# Antibody Fv mutants against a putative pterin-4-alpha-carbinolamine dehydratase

The target was a putative pterin-4-alpha-carbinolamine dehydratase from Nocardioidaceae.

Target sequence (residues cited without a prefix): MGETLSDQQVHDAGLSGWALRDDALHLHCATGDFATGLALVNEVGAAAEDANHHPDIDLRYGEVTIRLSSHDVGGVSERDVALARRISELAAGAGVKTTAG

Starting Fv (heavy chain H: and light chain L:, each numbered sequentially): VH: QVQLPESGPRLVKPSETLSLTCSVSGESITVDLARWTWIRQHPGKGLEWIGNIFFDGDTNYSPSLKTRLTISIDTSKNQFYLRLNSATAADTAVYYCARRRWSYDEESEFWKLSAVWGQGTTVTVSS VL: DIVMTQSPLSLPVTPGEPASISCRSSQSLVTPLGIKRIDWYLQKPGQSPQLLIYLASNRASGVPDRFSGSGSGTYFTLKISRVEAEDVGVYYCMQSSPTLYTFGQGTKVEIK

Folding the sequences together gives this model.
Amino acid sequence: MGETLSDQQVHDAGLSGWALRDDALHLHCATGDFATGLALVNEVGAAAEDANHHPDIDLRYGEVTIRLSSHDVGGVSERDVALARRISELAAGAGVKTTAG
Amino acid sequence: QVQLPESGPRLVKPSETLSLTCSVSGESITVDLARWTWIRQHPGKGLEWIGNIFFDGDTNYSPSLKTRLTISIDTSKNQFYLRLNSATAADTAVYYCARRRWSYDEESEFWKLSAVWGQGTTVTVSS
Amino acid sequence: DIVMTQSPLSLPVTPGEPASISCRSSQSLVTPLGIKRIDWYLQKPGQSPQLLIYLASNRASGVPDRFSGSGSGTYFTLKISRVEAEDVGVYYCMQSSPTLYTFGQGTKVEIK
Repeated sequence: MGETLSDQQVHDAGLSGWALRDDALHLHCATGDFATGLALVNEVGAAAEDANHHPDIDLRYGEVTIRLSSHDVGGVSERDVALARRISELAAGAGVKTTAG
Repeated sequence: QVQLPESGPRLVKPSETLSLTCSVSGESITVDLARWTWIRQHPGKGLEWIGNIFFDGDTNYSPSLKTRLTISIDTSKNQFYLRLNSATAADTAVYYCARRRWSYDEESEFWKLSAVWGQGTTVTVSS
Repeated sequence: DIVMTQSPLSLPVTPGEPASISCRSSQSLVTPLGIKRIDWYLQKPGQSPQLLIYLASNRASGVPDRFSGSGSGTYFTLKISRVEAEDVGVYYCMQSSPTLYTFGQGTKVEIK
């Protein structure tokens, strides 16, 4: 299976809160206020550092959007799936509603 | 109801591999945000976390067991597995599989955590 | 490695009275989001463990409201407001960092 996952493989990975588009995984986090969003970004950043794999993050007043892709393979890899799952767990544990975004 | 029966040999000889299967019923092993876990309990002692696996094959291992430990998953069989190489008498314990899972409850509008444990299986490592 | 230390290790109780179990961690269990990564489990005699409290203070589904959890930093407490006979067993705290779980030694609660 090379480094890039197919649409079906991403779907089968059980990331129901994420959307696959433009060769990346996308998550929308309804954080409700800026302080919650900033704290979530710090948690996500720590997870990314631990994994040595980093998302693009858009922090806004009441929401955080997260984008994961692997530039070295030009698409979604197993590294993206693993970090996406960790991010979903962090958001769930923080009480943050997530949608595909 | 989700059930997690553990199975495998009850007697293992020293230096051999301890191998167990957790068979998941009542839900798919691929459900979102599930952490498939092995835990053991030595005779007369407390609980010890061994490690876990996710649907995507990603694992976390107890540092004390990591060099001997393999956890694997077979989604087509709805099972996950424990292998502990080079068994010693110190590995004698009751072994549990468990699932820790986040799910969003639409009625209450917030996330809930659930944990389901198997009944446990005793493994004795002895000559 | 995070060490989890429970106190007391043995807790004889009288039905109807309150009970309290503490758990101390060698490192803070509180994340930047204020999430307290500690759970409590009960293992009743002859049974598998069951989840009581998650993230320090949230009761798992079906757990009676006489059980409550609190604490922050490195010190956490499980309380039973009125102990019932069915509450006997061994109580474990567990720290739940994403890559490593660690149980306390257990607190045996029994009717005196």

Binding was never measured, and all structures and effects described here are computed predictions.

## Mutant 1

H:W111->T + L:L33->R was predicted to diminish binding. In CDR-H3, the tryptophan had rested against target residues A92 and G95 and hydrogen-bonded to the V96 backbone, whereas threonine reached only A92. In CDR-L1, the leucine had nestled among T36, A39, L40, E43 and A94, of which arginine kept only T36. The binder also shifted on the target. Poorer coverage of this largely nonpolar surface was a likely cause, though either mutation could have been responsible.

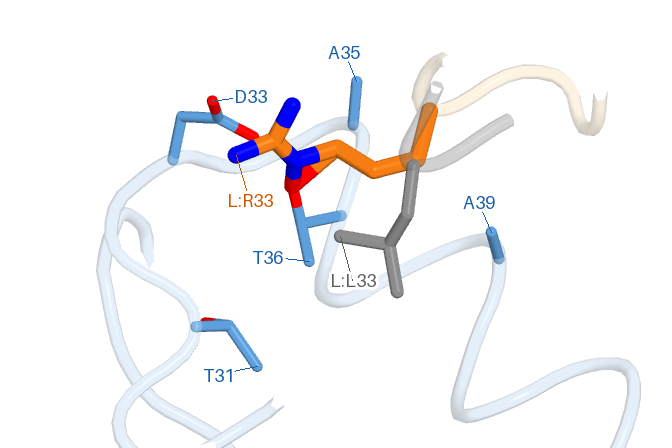
L:L33->R near target T36 and A39, with the old binder overlaid on the new pose, the old side chain in gray, the new one in orange and target residues in blue. The close-ups each come from a single predicted structure, whose polar contacts are dashed; some don't hold up in repeat predictions, and the text doesn't count them.

## Mutant 2

For L:P98->V in CDR-L3, the predicted effect was negative. Proline had made no consistent contact with the target, while valine leaned against L90. An added hydrophobic contact did not account for the decline, and its cause remained unclear.

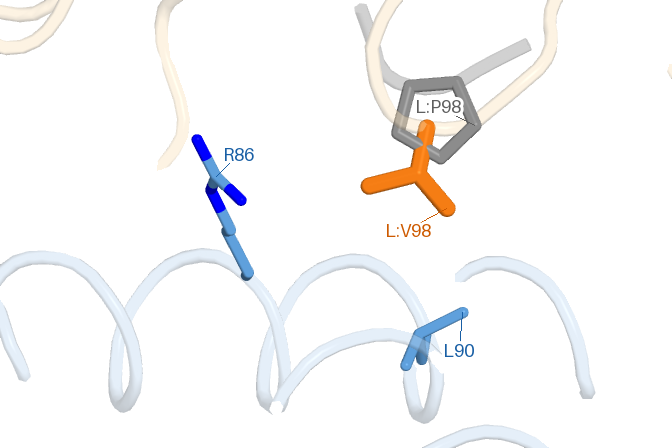
L:P98->V beside target R86 and L90.

## Mutant 3

With H:F54->Q in CDR-H2, predicted affinity fell sharply. Both side chains lay against target R85, but the mutant lost the neighboring salt bridge from H:D58 to R85, along with contacts from H:F55 to A13 and H:D32 to G14. An aromatic ring offers arginine a broad, electron-rich face, so the phenylalanine may have helped hold R85 among its acidic partners.

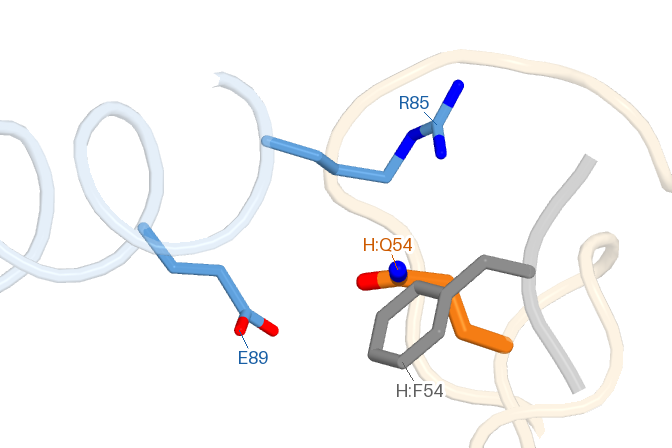
H:F54->Q with target R85 and E89.

## Mutant 4

H:D58->N + L:T31->S was predicted to be very harmful. Neutral asparagine in CDR-H2 gave up the aspartate's salt bridge to R85 and only grazed A82, although H:D32 formed a new bridge to R85. In CDR-L1, serine preserved the threonine's hydrogen bond to E43. The lost charge seemed the likelier cause, but the two mutations were not tested separately.

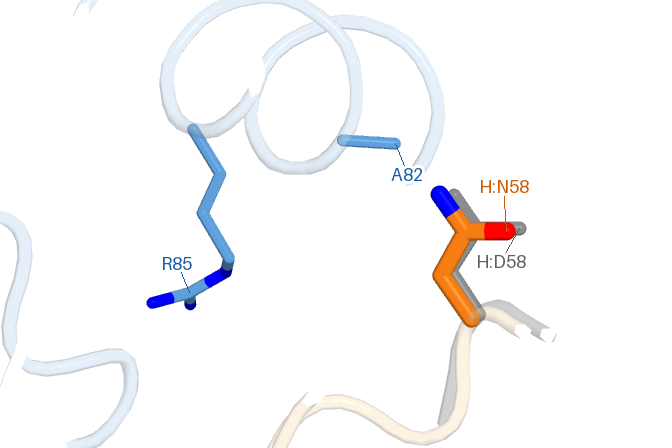
H:D58->N next to target A82 and R85.

## Mutant 5

L:R37->Y was predicted to boost binding, and this mutant became the parent sequence. The CDR-L1 arginine had formed a salt bridge with E43, while tyrosine merely brushed L90. These contacts did not readily explain the gain. An aromatic ring may have suited the edge of the nonpolar patch, and a salt bridge can be worth little once both charges have paid to shed water.

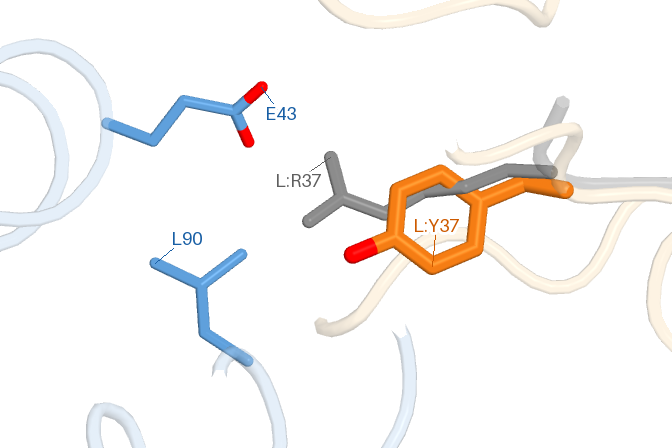
L:R37->Y with target E43 and L90.

## Mutant 6

H:D32->L + L:T31->K lowered predicted affinity. In CDR-H1, leucine touched G14 and L15 but could not replace the aspartate's hydrogen bond to S16. Lysine made only glancing contact with E43 despite its opposite charge, and the hydrogen bonds to E43 from L:T31 and the L:L33 backbone both disappeared. The loss of polar contacts at either site could have contributed.

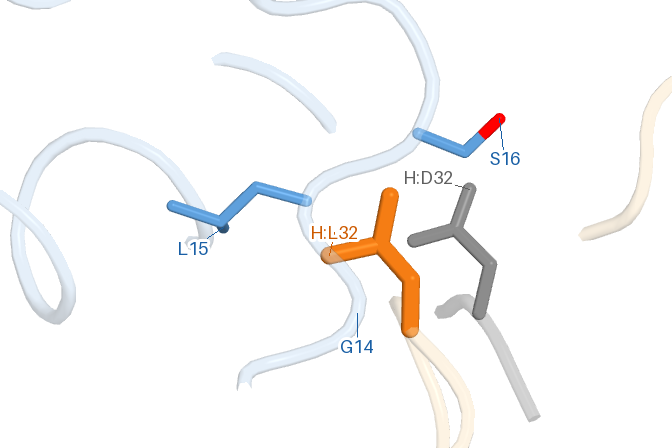
H:D32->L alongside target G14, L15 and S16.

## Mutant 7

The predicted effect of L:L33->Y + L:L55->A was strongly negative. In the parent sequence, L:L33 had fitted against A39, L40, E43 and A94, and L:L55 in CDR-L2 had covered G93. The mutant could not be placed reliably on the target, so its contacts were unknown. Tyrosine may have been too bulky for the space between the helices, or alanine too short to reach G93.

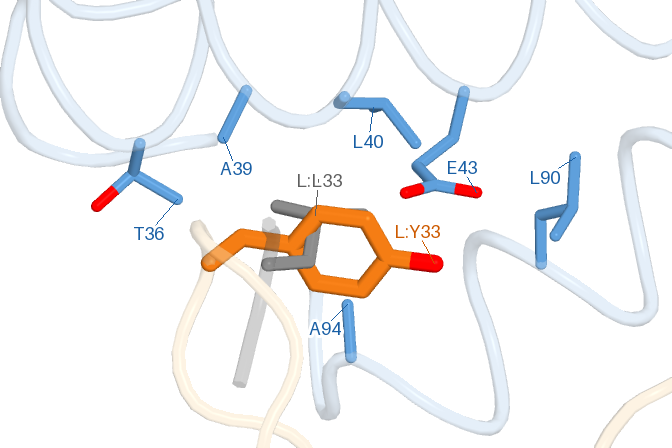
L:L33->Y with target A39, L40, E43 and A94.

## Mutant 8

With H:F55->S + H:A115->D + L:I35->T, predicted affinity rose, and all three mutations entered the parent sequence. Where the CDR-H2 phenylalanine had simply rested on D12 and A13, serine hydrogen-bonded to their backbone. Nearby, H:T30 gained contact with D12, H:D56 reached A13, and H:L33 formed a main-chain hydrogen bond with G14. A small polar residue plausibly let the heavy chain settle closer to this helix end.

The credit could not be assigned to serine alone, however. L:T35 kept the isoleucine's contact with G93 but not A94, and neither H:A115 nor H:D115 consistently touched the target.

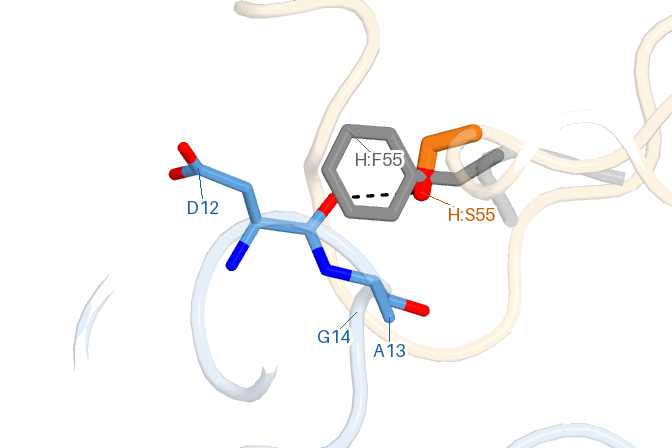
H:F55->S beside target D12, A13 and G14.

## Mutant 9

H:F54->D + H:D56->Y + L:P98->W was predicted to diminish binding greatly. H:D54 gained a salt bridge to R85, but H:Y56 surrendered the existing one and lay against A13 and E78. L:W98 reached R86. Several contacts with D12 and G14 also vanished. Moving the acid within CDR-H2 may have been a poor substitute for the original ring and charges, though the tryptophan's share was unknown.

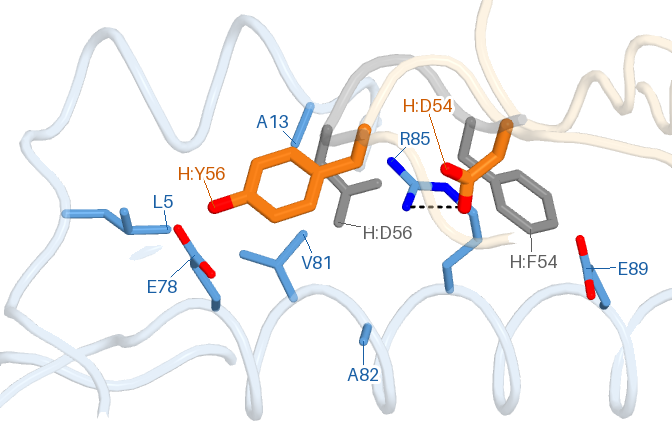
H:F54->D + H:D56->Y among target A13, E78, V81 and R85.

## Mutant 10

H:L33->F + H:F54->D brought a steep fall in predicted affinity. The larger CDR-H1 side chain spread over R85, S88 and E89, but the main-chain bond to G14 was gone. This time H:D54 made no lasting target contact. The binder moved, and H:D32 exchanged its hydrogen bonds to S16 for a salt bridge to R85. Either the added bulk or the missing CDR-H2 ring could have displaced it.

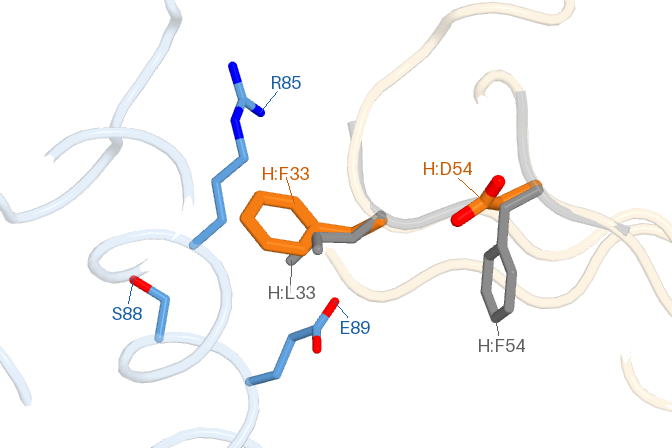
H:L33->F + H:F54->D near target R85, S88 and E89, with the old binder overlaid on the new pose.

## Mutant 11

H:W102->Y + L:L55->Y + L:P98->K was predicted to be harmful. In CDR-H3, tyrosine contacted E89 and A92 where tryptophan had covered A92 and G93. L:Y55 stayed on G93, and L:K98, like the proline, found no stable partner. Elsewhere, H:D56 lost touch with V81. These modest differences pointed to no clear cause.

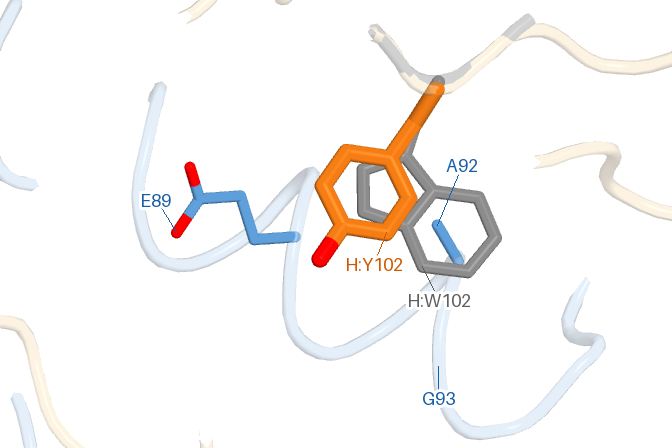
H:W102->Y with target E89, A92 and G93.

## Mutant 12

H:F54->M had a negative predicted effect. Methionine still lay against R85, but the binder shifted and lost contacts with D12 and S16. H:D56 gained a salt bridge to R86, while H:R35 came close to that same positive charge. Together with the glutamine result, this suggested that a flexible side chain, even a hydrophobic one, could not fully replace the flat ring.

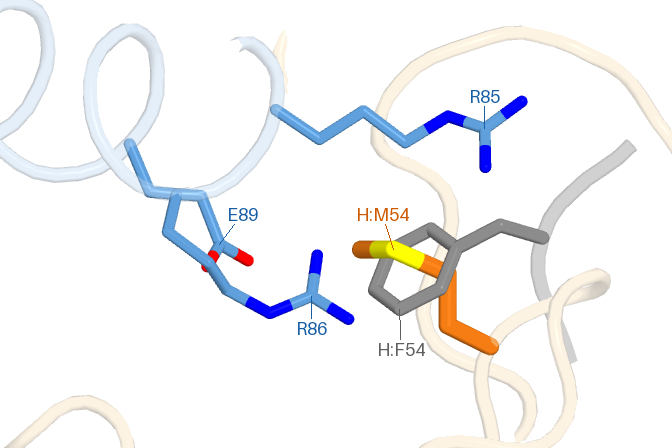
H:F54->M next to target R85, R86 and E89.

## Mutant 13

H:D32->Y was predicted to be harmless but offered no clear gain, so the parent sequence stayed unchanged. Aspartate had hydrogen-bonded to the side chain and backbone of S16. Tyrosine stretched across G14, L15, S16, R85 and S88, bonding to S88 and the backbone of A84 and R85. Neighboring binder residues lost contacts with D12 and G14, which may have offset the wider footprint.

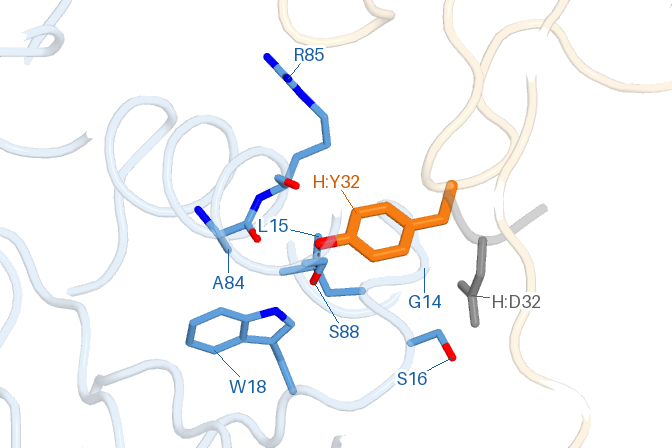
H:D32->Y among target G14, S16, A84, R85 and S88.

## Mutant 14

H:W102->Y on its own left predicted affinity about level and was not kept. Tyrosine covered A92 and G93 as tryptophan had, so a smaller aromatic ring appeared sufficient. H:F54 gained contact with E89, while H:L33 lost its bond to G14. The decline in mutant 11 therefore probably arose from one or both light-chain mutations, or from their combination with this one.

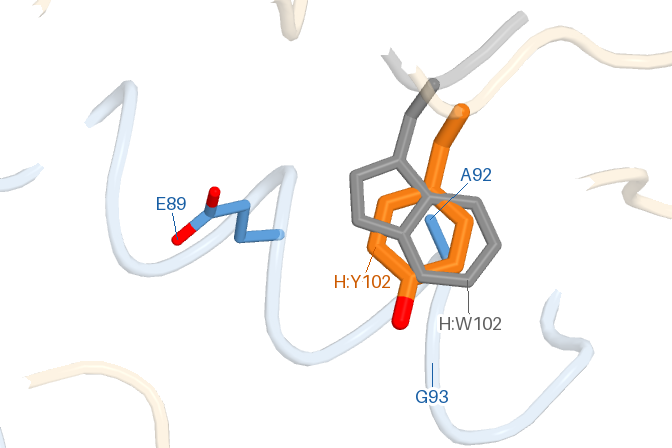
H:W102->Y beside target E89, A92 and G93.

## Mutant 15

For H:T30->S + H:D32->R + H:L33->Y, all in CDR-H1, the predicted effect was strongly negative. Serine no longer reached D12, arginine touched G14 without bonding to S16, and tyrosine kept S88 but lost the main-chain bond to G14. H:S55 also lost its bond to D12. Together, the mutations appeared to loosen the hold on the target segment from D12 to S16.

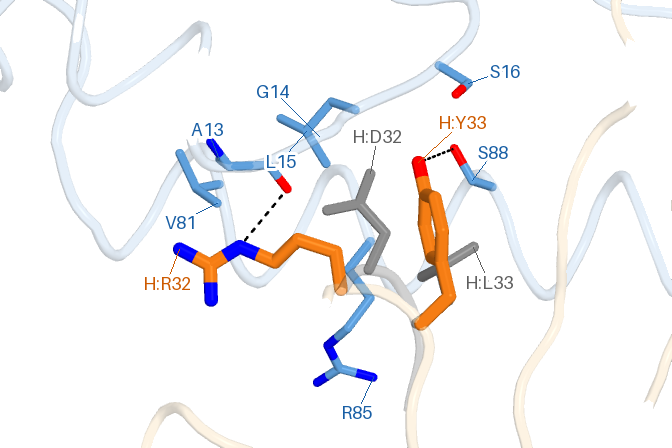
H:D32->R + H:L33->Y near target G14, S16 and S88, with the old binder superimposed on the new pose.

## Mutant 16

H:S55->E + L:Y37->D was predicted to be highly harmful. Glutamate traded the serine's hydrogen bonds with the D12 and A13 backbone for a salt bridge to R85, and aspartate lost the tyrosine's faint contact with L90. The binder shifted, shedding further contacts with D12, G14 and S16. A third acid in CDR-H2 may have drawn the loop out of place, though the light-chain charge could also have mattered.

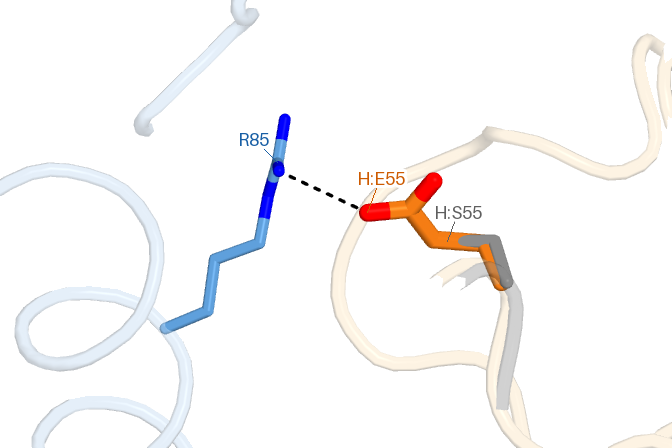
H:S55->E and target R85, with the old binder superimposed on the new pose.

## Mutant 17

H:F110->E + L:P98->Q was predicted to be helpful, and both mutations joined the parent sequence. Neither position, in CDR-H3 and CDR-L3 respectively, held a consistent target contact before or after, and H:D56 lost its contact with V81. The contacts thus left the gain unexplained, although an indirect effect on loop shape was possible.

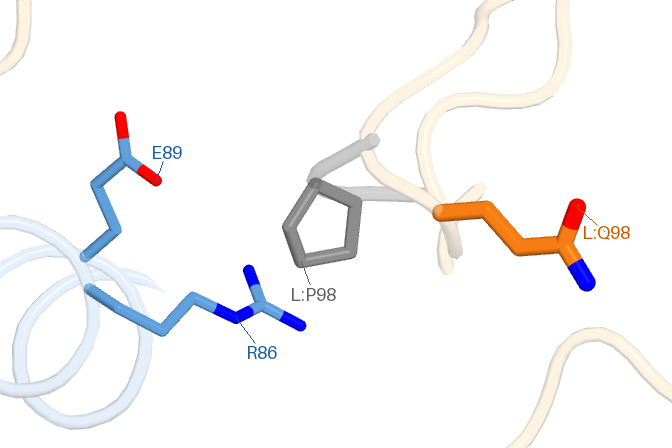
L:P98->Q with target R86 and E89.

## Mutant 18

The predicted effect of H:T30->F + H:Y104->Q was roughly neutral, and the parent sequence was retained. Phenylalanine touched D12 as threonine had. In CDR-H3, glutamine replaced the tyrosine's contact with K97 by hydrogen bonds to the T98 side chain and backbone. H:S108 and H:E109 picked up K97 while H:E106 lost its salt bridge to it, so the exchanges may have balanced out.

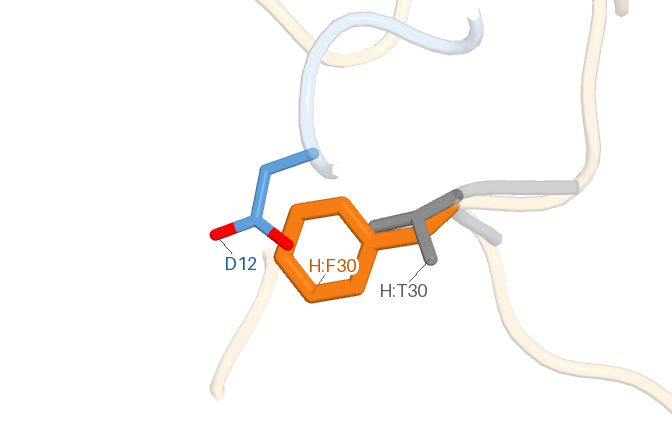
H:T30->F beside target D12.

## Final design and what the predictions favored

Mutant 17 was the best design overall, with predicted binding far better than at the start. It carried H:F55->S + H:F110->E + H:A115->D + L:I35->T + L:R37->Y + L:P98->Q.

Final sequence: VH: QVQLPESGPRLVKPSETLSLTCSVSGESITVDLARWTWIRQHPGKGLEWIGNIFSDGDTNYSPSLKTRLTISIDTSKNQFYLRLNSATAADTAVYYCARRRWSYDEESEEWKLSDVWGQGTTVTVSS VL: DIVMTQSPLSLPVTPGEPASISCRSSQSLVTPLGTKYIDWYLQKPGQSPQLLIYLASNRASGVPDRFSGSGSGTYFTLKISRVEAEDVGVYYCMQSSQTLYTFGQGTKVEIK

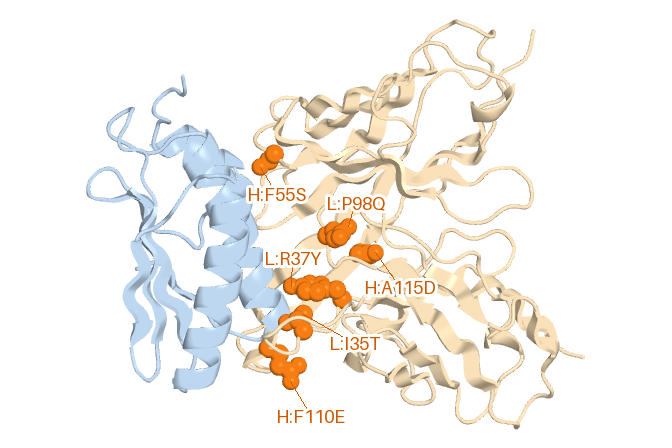
The whole final complex, with the target in pale blue, the binder in pale orange and side chains that differ from the start as orange spheres.

Around target R85, the predictions favored an aromatic ring at H:F54 accompanied by the acids H:D56 and H:D58, with H:R35 pairing with nearby E89. Every mutant that replaced H:F54 fared worse. Along D12 to S16, the favored design relied on hydrogen bonds from a small polar H:S55, the H:L33 backbone and H:D32, although tyrosine was tolerated in place of that aspartate.

The nonpolar surface around A39, L40 and A92 to G95 appeared to suit leucines at L:L33 and L:L55, a large aromatic at H:W111, and either H:W102 or H:Y102. Beside it, E43 was served by a short hydroxyl side chain at L:T31, while L:Y37 was preferred to a salt-bridging arginine. Many of these preferences were inferred from combined mutations and were correspondingly less certain.

The predictions argued against shrinking H:W111, placing bulky or charged residues at L:L33, or enlarging H:L33, though each was tried only alongside other mutations. They also gave no reason to add salt bridges or hydrophobic contacts for their own sake. There was more freedom at H:T30 and H:Y104, and polar residues were accepted at the noncontacting positions H:E110, H:D115 and L:Q98.